# Editing a minibinder against a Devosia DUF306 protein

The starting design is a helical minibinder of 65 residues, set against a DUF306 domain-containing protein from an unclassified Devosia. All structures and binding outcomes here come from computation, not measurement.

Target sequence: MSLRSLPLVCLLAIATASPAFAGGSLLYGNWALEELRDGVVTPGVRTTLQVEPDGRASGSGGCNSFGGGVTINDNALQFTDIAWTEMACEPATMAQEASFFAVLAATVKFHAEPGVLVLIDSAGSKLATLRAL

Starting design: NRRRRRKRELERLFFAILSYFEENGTKDKEIIKQALEIFKELAEKDNDPEKIQLYRYMYKFLQAQ

Structure prediction before any mutation:
């Protein structure tokens, strides 16, 4: 009688580190704001971000357009020299826009998957989620 | 490191001002303005131009209301 026990655990499911890193290429594109950690995304208010391979960032905060640069290294991401137009809109629009501009200023990392972009602060907390357009 | 901690504190302060604004609107502009002036003073003391830009944006918005 042979005992075929198995010891085997051979394998751990290495839940690995899926790198979210070919991140530069997944980051490039057009994105719409879906969620804010510290704010409300109001239906009908469109906040968008375009990230280009040449290091430009642009879009709309909801009321005002914005443009500037971005530096990207692995999962590190910093928006630089962002400036925006100065139109006034309704309070909910301006609040969403101000929250988004604060997210851009606080972003130091990102996580990207096909169709999803997450901007992340220096404490590792999610600031915002965006969807591909 | 103290500069990095201070920058995080300024971000937290600005998000707190935005949260107050979203909950209360412009119903009490004076409280929002006072908090923004504190934010501006700290951002200027740290020579933080991005936070000064956020101050200018929010201040112009409040003046238009």
């Amino acid at each position: 009688m042979s005992l075929r026990s198995l010891p085997l655990v051979c394998l751990l499911a290495i839940a690995t580190a899926s790198p979210a890193f070919a991140g530069g290429s997944l980051l490039y594109g057009n994105w719409a704001l879906e969620e804010l950690r510290d704010g409300v995304v109001t239906p009908g208010v469109r906040t968008t971000l375009q990230v280009e391979p040449d290091g430009r960032a642009s879009g709309s905060g909801g009321c005002n357009s914005f443009g500037g640069g971005v530096t990207i290294n692995d999962n590190a991401l910093q928006f630089t020299d962002i400036a925006w137009t100065e139109m006034a809109c309704e309070p909910a629009t301006m609040a969403q826009e101000a929250s988004f501009f604060a997210v851009l200023a606080a972003t130091v990392k990102f996580h990207a998957e096909p169709g999803v972009l997450v901007l992340i602060d220096s404490a590792g907390s999610k600031l915002a989620t965006l969807r591909a357009l | 490191n103290r500069r990095r901690r201070r920058k995080r504190e300024l971000e937290r302060l600005f998000f707190a001002i935005l949260s107050y604004f979203e909950e209360n609107g412009t119903k009490d502009k004076e409280i929002i303005k006072q908090a923004l002036e504190i934010f501006k003073e700290l951002a200027e003391k740290d020579n933080d131009p991005e936070k000064i830009q956020l101050y200018r944006y929010m201040y112009k918005f409040l003046q238009a209301q």

The binder lays its first and third helices against a helical stretch of the target and the neighboring loops. From helix 1, F14, F15 and L18 cover target A98, S99 and A102. From helix 3, L54, Y57 and F61 meet target W84, M94 and F101, while K60 forms a salt bridge with target E86. Each design is compared with the baseline, the best design up to that point.

1. What does E22A+Y57F do? In helix 1, E22 touches target G39 and hydrogen-bonds to the backbone of V40. In helix 3, Y57 lies against target W84, M94, A98 and F101 and hydrogen-bonds to E97. The pair is predicted to be harmful and is dropped. No reliable pose emerges. Both edits remove hydrogen-bonding groups, but this design alone cannot tell which loss matters.

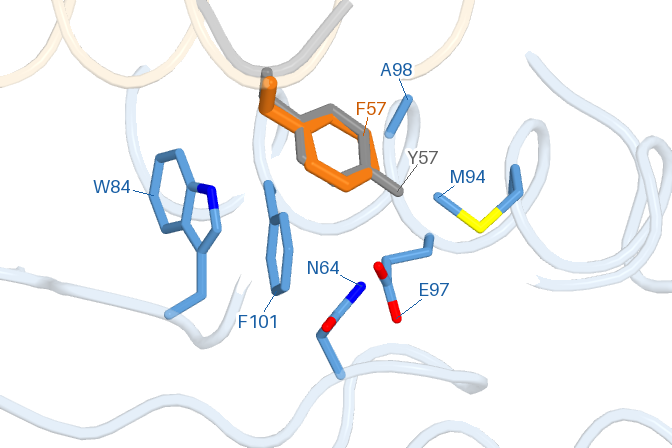
Y57F beside target W84, M94, E97 and F101, with the old side chain gray, the new one orange and target residues blue. In every panel, a dashed line is a polar contact in that particular model; some don't hold up in repeat predictions, and the text doesn't count them.

2. How does R4D+E22A fare? R4, early in helix 1, has no lasting target contact, and E22 reaches the target's G39–V40 loop. This combination is predicted to be very helpful and becomes the baseline. D4 makes no stable contact, but the binder shifts and A22 rests on target V40. Binder L18 gains target A95, T26 gains P91 and E50 bonds to the D81 backbone, while E11 and F14 leave target A106 and A102. Neither edit can be credited alone, though the result casts suspicion on Y57F in the previous design.

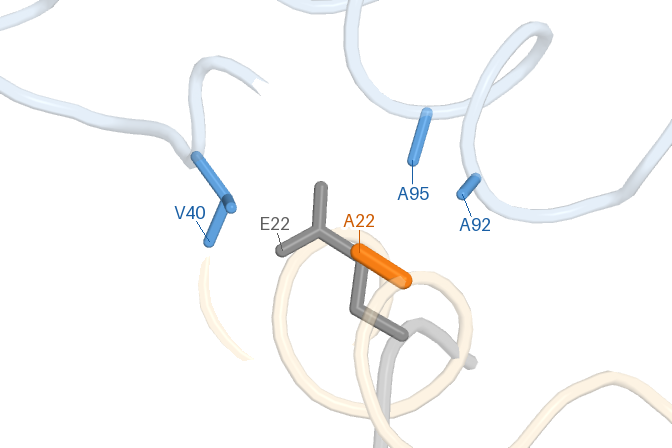
E22A near target V40, A92 and A95, with the old binder overlaid on the new pose.

3. What follows from F21M+L54Y? F21 in helix 1 only grazes target P91 and A92, whereas L54 in helix 3 nestles among target W84, A98, F101 and A102. The edits are predicted to be very harmful, leaving no dependable pose, and are discarded. Tyrosine may be too large and polar for leucine's hydrophobic niche, but losing the F21 ring could also contribute.

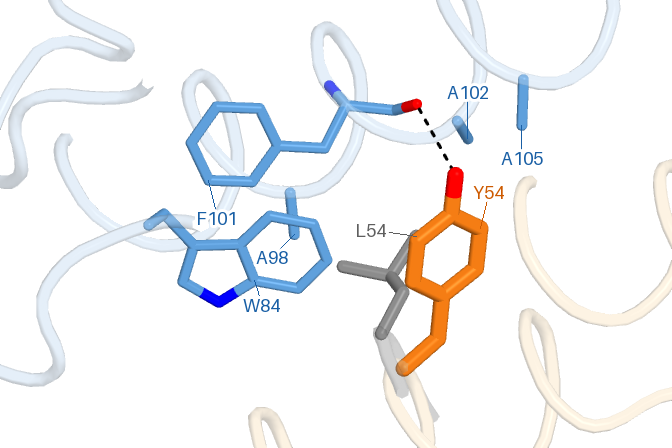
L54Y among target W84, A98, F101 and A102.

4. What happens with G25A? G25 sits in the loop after helix 1 and brushes target P91. Adding this methyl group is predicted to be very harmful, so glycine stays. The binder has no trustworthy placement. So faint a contact explains little, but the loop may need a backbone shape that glycine adopts more easily than alanine.

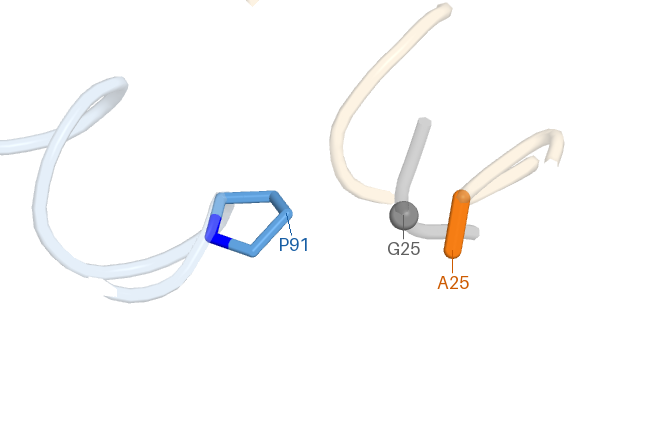
G25A beside target P91, with the variant overlaid on the earlier pose.

5. How does D48M+E50D compare? D48, in the loop before helix 3, skims target A105. E50, in that helix, leans on target I82 and hydrogen-bonds to the backbone of D81 and I82. Together the edits are predicted to be strongly harmful and are set aside. M48 finds no regular partner, and D50 only grazes target A105. The binder moves, gaining target A106 and V103 but losing contacts with A95, V40 and P91. Aspartate may fall short of the backbone, or removing D48 may unsettle the start of helix 3.

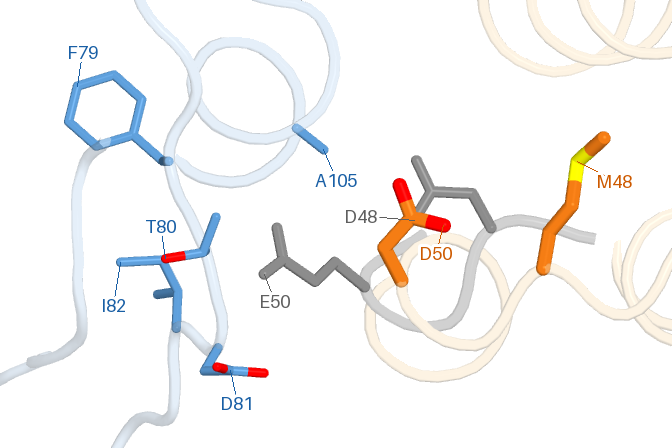
D48M+E50D near target D81, I82 and A105.

6. What is the effect of L18F? L18, in helix 1, sits against target A95 and A98. The swap is predicted to be very harmful, and leucine remains. No convincing pose is found. These alanines let the two helices approach closely, probably leaving too little room for a broad, rigid ring.

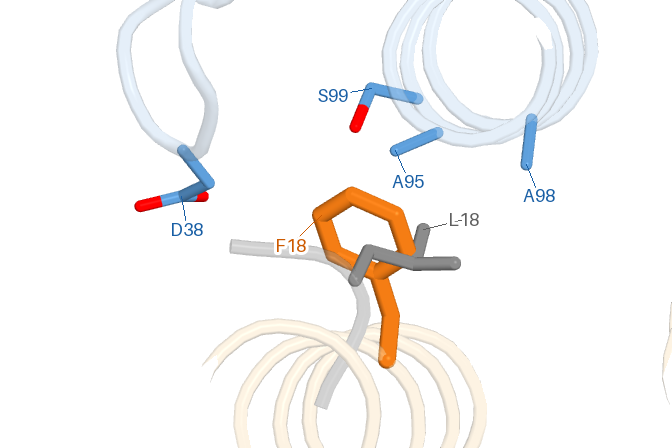
L18F facing target A95, A98 and S99.

7. What comes of Q53N? In the baseline, Q53 of helix 3 rests on target W84. Shortening it is predicted to be harmless, with about the same result, and the baseline keeps glutamine. N53 still touches target W84, which suggests that either amide can serve here.

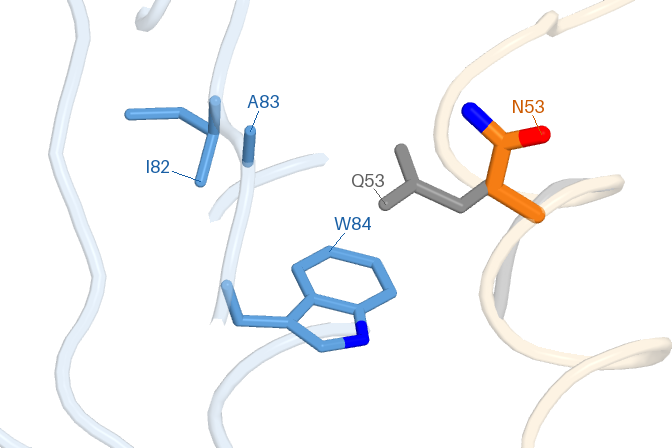
Q53N next to target I82, A83 and W84.

8. Where does Y57R lead? Y57 now hydrogen-bonds to target N64, E97 and the M87 backbone, and lies against E86 and M94. Arginine is predicted to be very harmful and is rejected. The design lacks a reliable pose. Although target glutamates are nearby, a flexible charged chain probably cannot replace a flat ring that covers hydrophobic surface while positioning a hydroxyl.

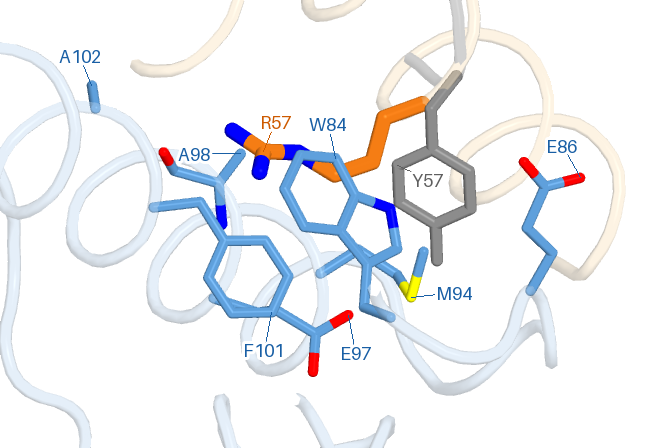
Y57R among target W84, E86, M94 and E97, with the variant overlaid on the earlier pose.

9. What about F21W? F21 makes only glancing contact with target P91 and A92. The larger ring is predicted to be highly harmful and is not kept. W21 has no consistent contact, and the binder shifts away from target A95, V40 and P91. Binder R8 reaches target A123, and E11 reaches A106 but nears the like-charged D121. Tryptophan may be too bulky to let this end of helix 1 settle.

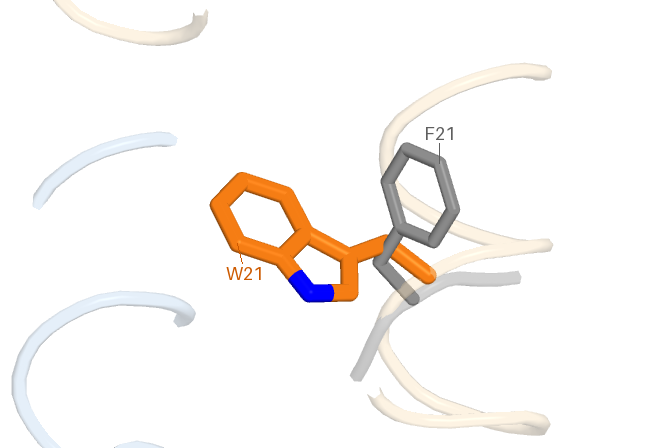
A close-up of F21W, with the old binder overlaid on the new pose.

10. How does L18M turn out? L18 still faces target A95 and A98. Methionine is predicted to be helpful, and this design becomes the baseline. M18 keeps both contacts. Elsewhere, binder R8 gains a hydrogen bond to target S122 and contact with A123, and E11 meets A106. The contacts of A22 with target V40 and T26 with P91 disappear, as does E50's bond to D81. A slender, flexible chain may fit the shallow surface better than leucine or phenylalanine, letting helix 1 reseat.

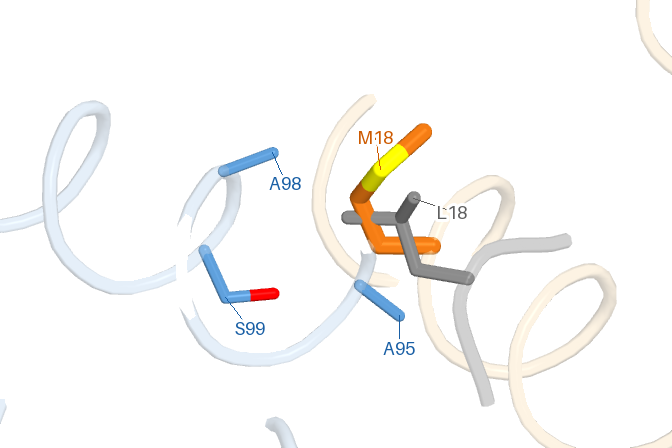
L18M facing target A95, A98 and S99.

11. What does L54F bring? L54 is surrounded by target W84, F101 and A102. The edit is predicted to be very harmful, so leucine is retained. As with the design containing L54Y, no credible pose appears. Phenylalanine has no hydroxyl, so ring bulk is the likelier shared problem.

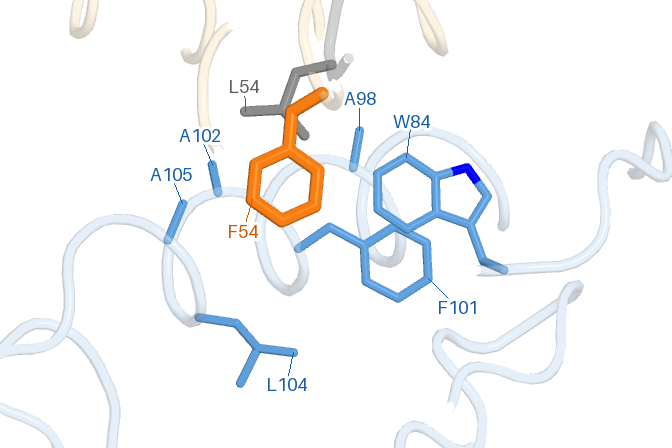
L54F among target W84, F101, A102 and L104.

12. How does D4Y+S19K perform? Both positions lie in helix 1, where D4 brushes target S122 and S19 brushes target D38 and G39. The pair is predicted to be harmful and is left behind. Y4 has no persistent contact, and K19 merely grazes target V40, with no salt bridge to D38. Binder A22 regains target V40, but R8 loses its bond to S122. That loss may matter, though it cannot be assigned to either edit.

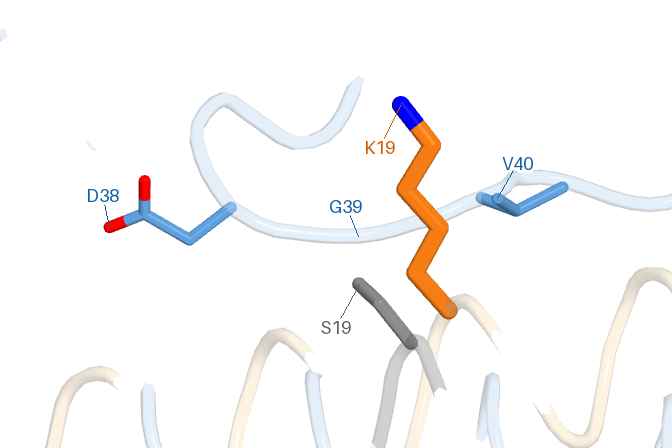
S19K near target D38, G39 and V40.

13. What results from E50S+Q53M? In this baseline, E50 touches target A105, while Q53 rests on target W84 and hydrogen-bonds to the I82 backbone. These edits are predicted to be harmful, and the baseline stands. S50 hardly reaches target A105, M53 keeps W84 but cannot make the backbone bond, and Y57 loses its bond to target N64. Reduced contact at 50 and the missing amide at 53 are both plausible causes.

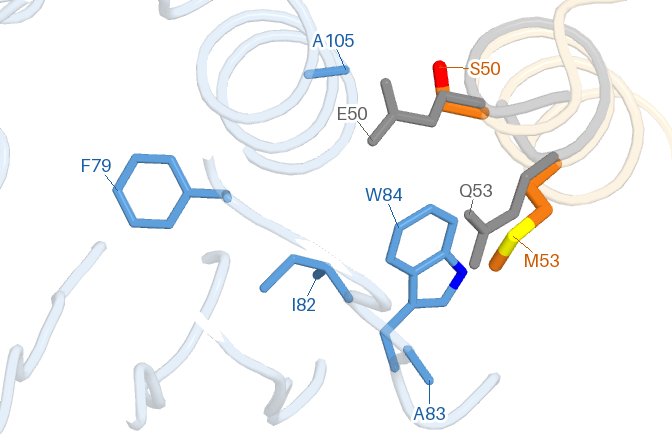
E50S+Q53M near target I82, W84 and A105.

14. What difference does F15Y make? F15, in helix 1, fits among target D38, S99, A102, V103 and L127. The added hydroxyl is predicted to be harmful, and phenylalanine stays. Y15 loses target L127 while keeping the other contacts, and gains no hydrogen bond. The pocket's deep end probably prefers a nonpolar ring tip.

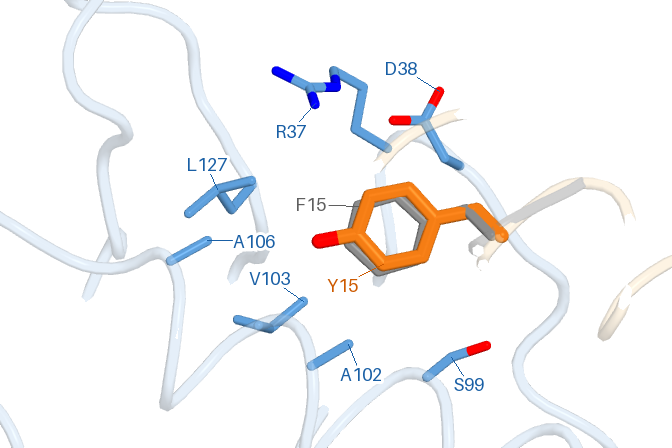
F15Y among target D38, S99, A102, V103 and L127.

15. What happens with E50I alone? E50, near the start of helix 3, contacts target A105. Isoleucine is predicted to be harmless, scarcely changing the result, and is not adopted. I50 touches target F79, I82, W84 and A105, and binder T26, K51 and L54 also gain contacts. However, R8 leaves target S122 and A123, and E11 leaves A106. The new hydrophobic packing seems to be offset by those losses along helix 1.

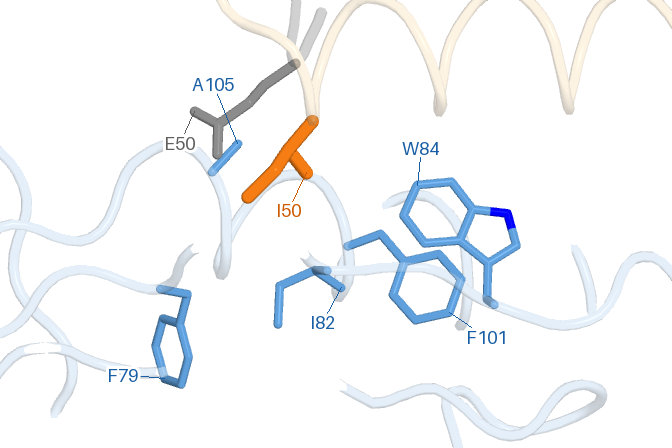
E50I beside target F79, I82, W84 and A105.

16. How does R8K play out? R8, in helix 1, hydrogen-bonds to target S122 and lies against A123. Though it preserves the charge, the edit is predicted to be harmful and is dropped. K8 keeps target A123 but not the hydrogen bond, while E11 loses target A106 and F15 loses L127. Arginine's reach and broad hydrogen-bonding tip probably help hold this end in place.

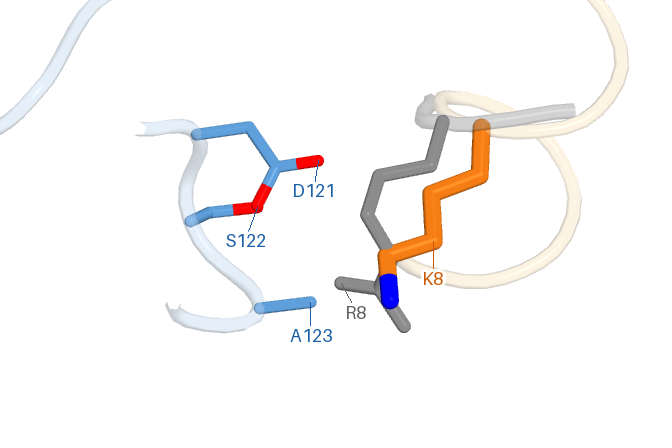
R8K next to target D121, S122 and A123.

17. What does E11I do? E11, in helix 1, rests on target A106, close to the like-charged D121. Isoleucine is predicted to be very harmful, so glutamate remains. I11 touches target A105 instead, F15 loses target L127, and Y57 loses its bond to target N64. Any relief from repulsion seems to be outweighed, perhaps because the branched side chain seats the helix poorly.

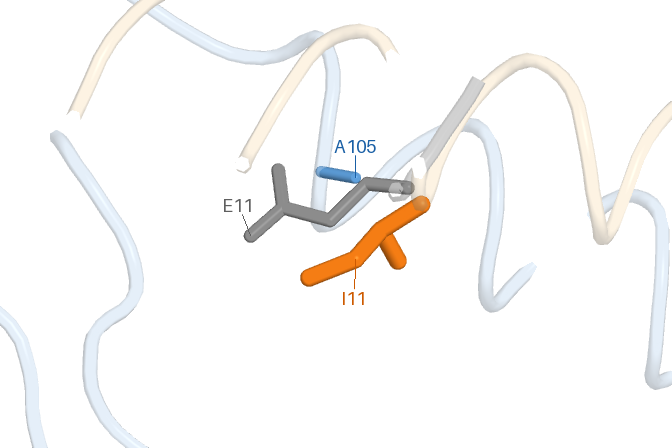
E11I near target A105, with the old binder overlaid on the new pose.

The best design overall is design 10, which carries R4D+L18M+E22A. It is predicted to be far better than the start, and its interface is modelled with confidence.

Final design: NRRDRRKRELERLFFAIMSYFAENGTKDKEIIKQALEIFKELAEKDNDPEKIQLYRYMYKFLQAQ

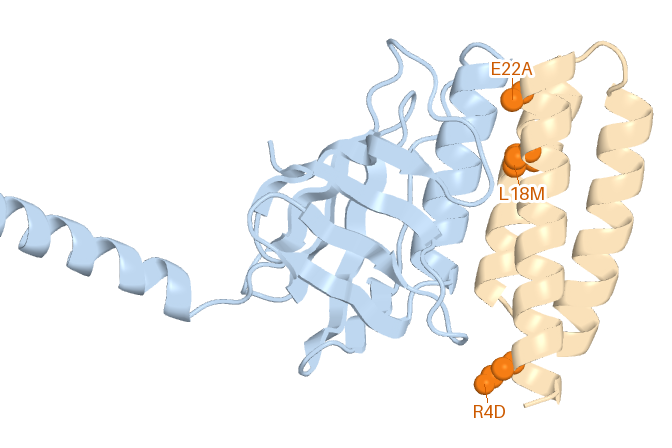
The whole final complex, with the target pale blue, the binder pale orange and side chains that differ from the start as orange spheres.

The predictions favor a closely fitted hydrophobic center over the target's A95–A106 helical face. On binder helix 1, that means phenylalanine at 15 reaching target L127 and flexible methionine at 18 over target A95 and A98, flanked by F14 and F21. On helix 3, they favor leucine at 54 against target W84 and F101, and tyrosine at 57, whose ring covers hydrophobic surface while its hydroxyl bonds to target N64 and E97.

Around that center, the predictions favor arginine at 8 for target S122, glutamate at 11 despite the nearby target D121, and glycine in the loop at 25. D4 and A22 are supported only as a pair. Position 53 accepts either amide, and 50 accepts glutamate or isoleucine. The binder's K60 salt bridge to target E86 is present at both start and finish but is untested.

The edits to avoid, by these predictions, put rings at 18 or 54, tryptophan at 21, a hydroxyl on the ring at 15, or arginine at 57. Extra contacts in one place bring no predicted gain when they come at the cost of the fit elsewhere.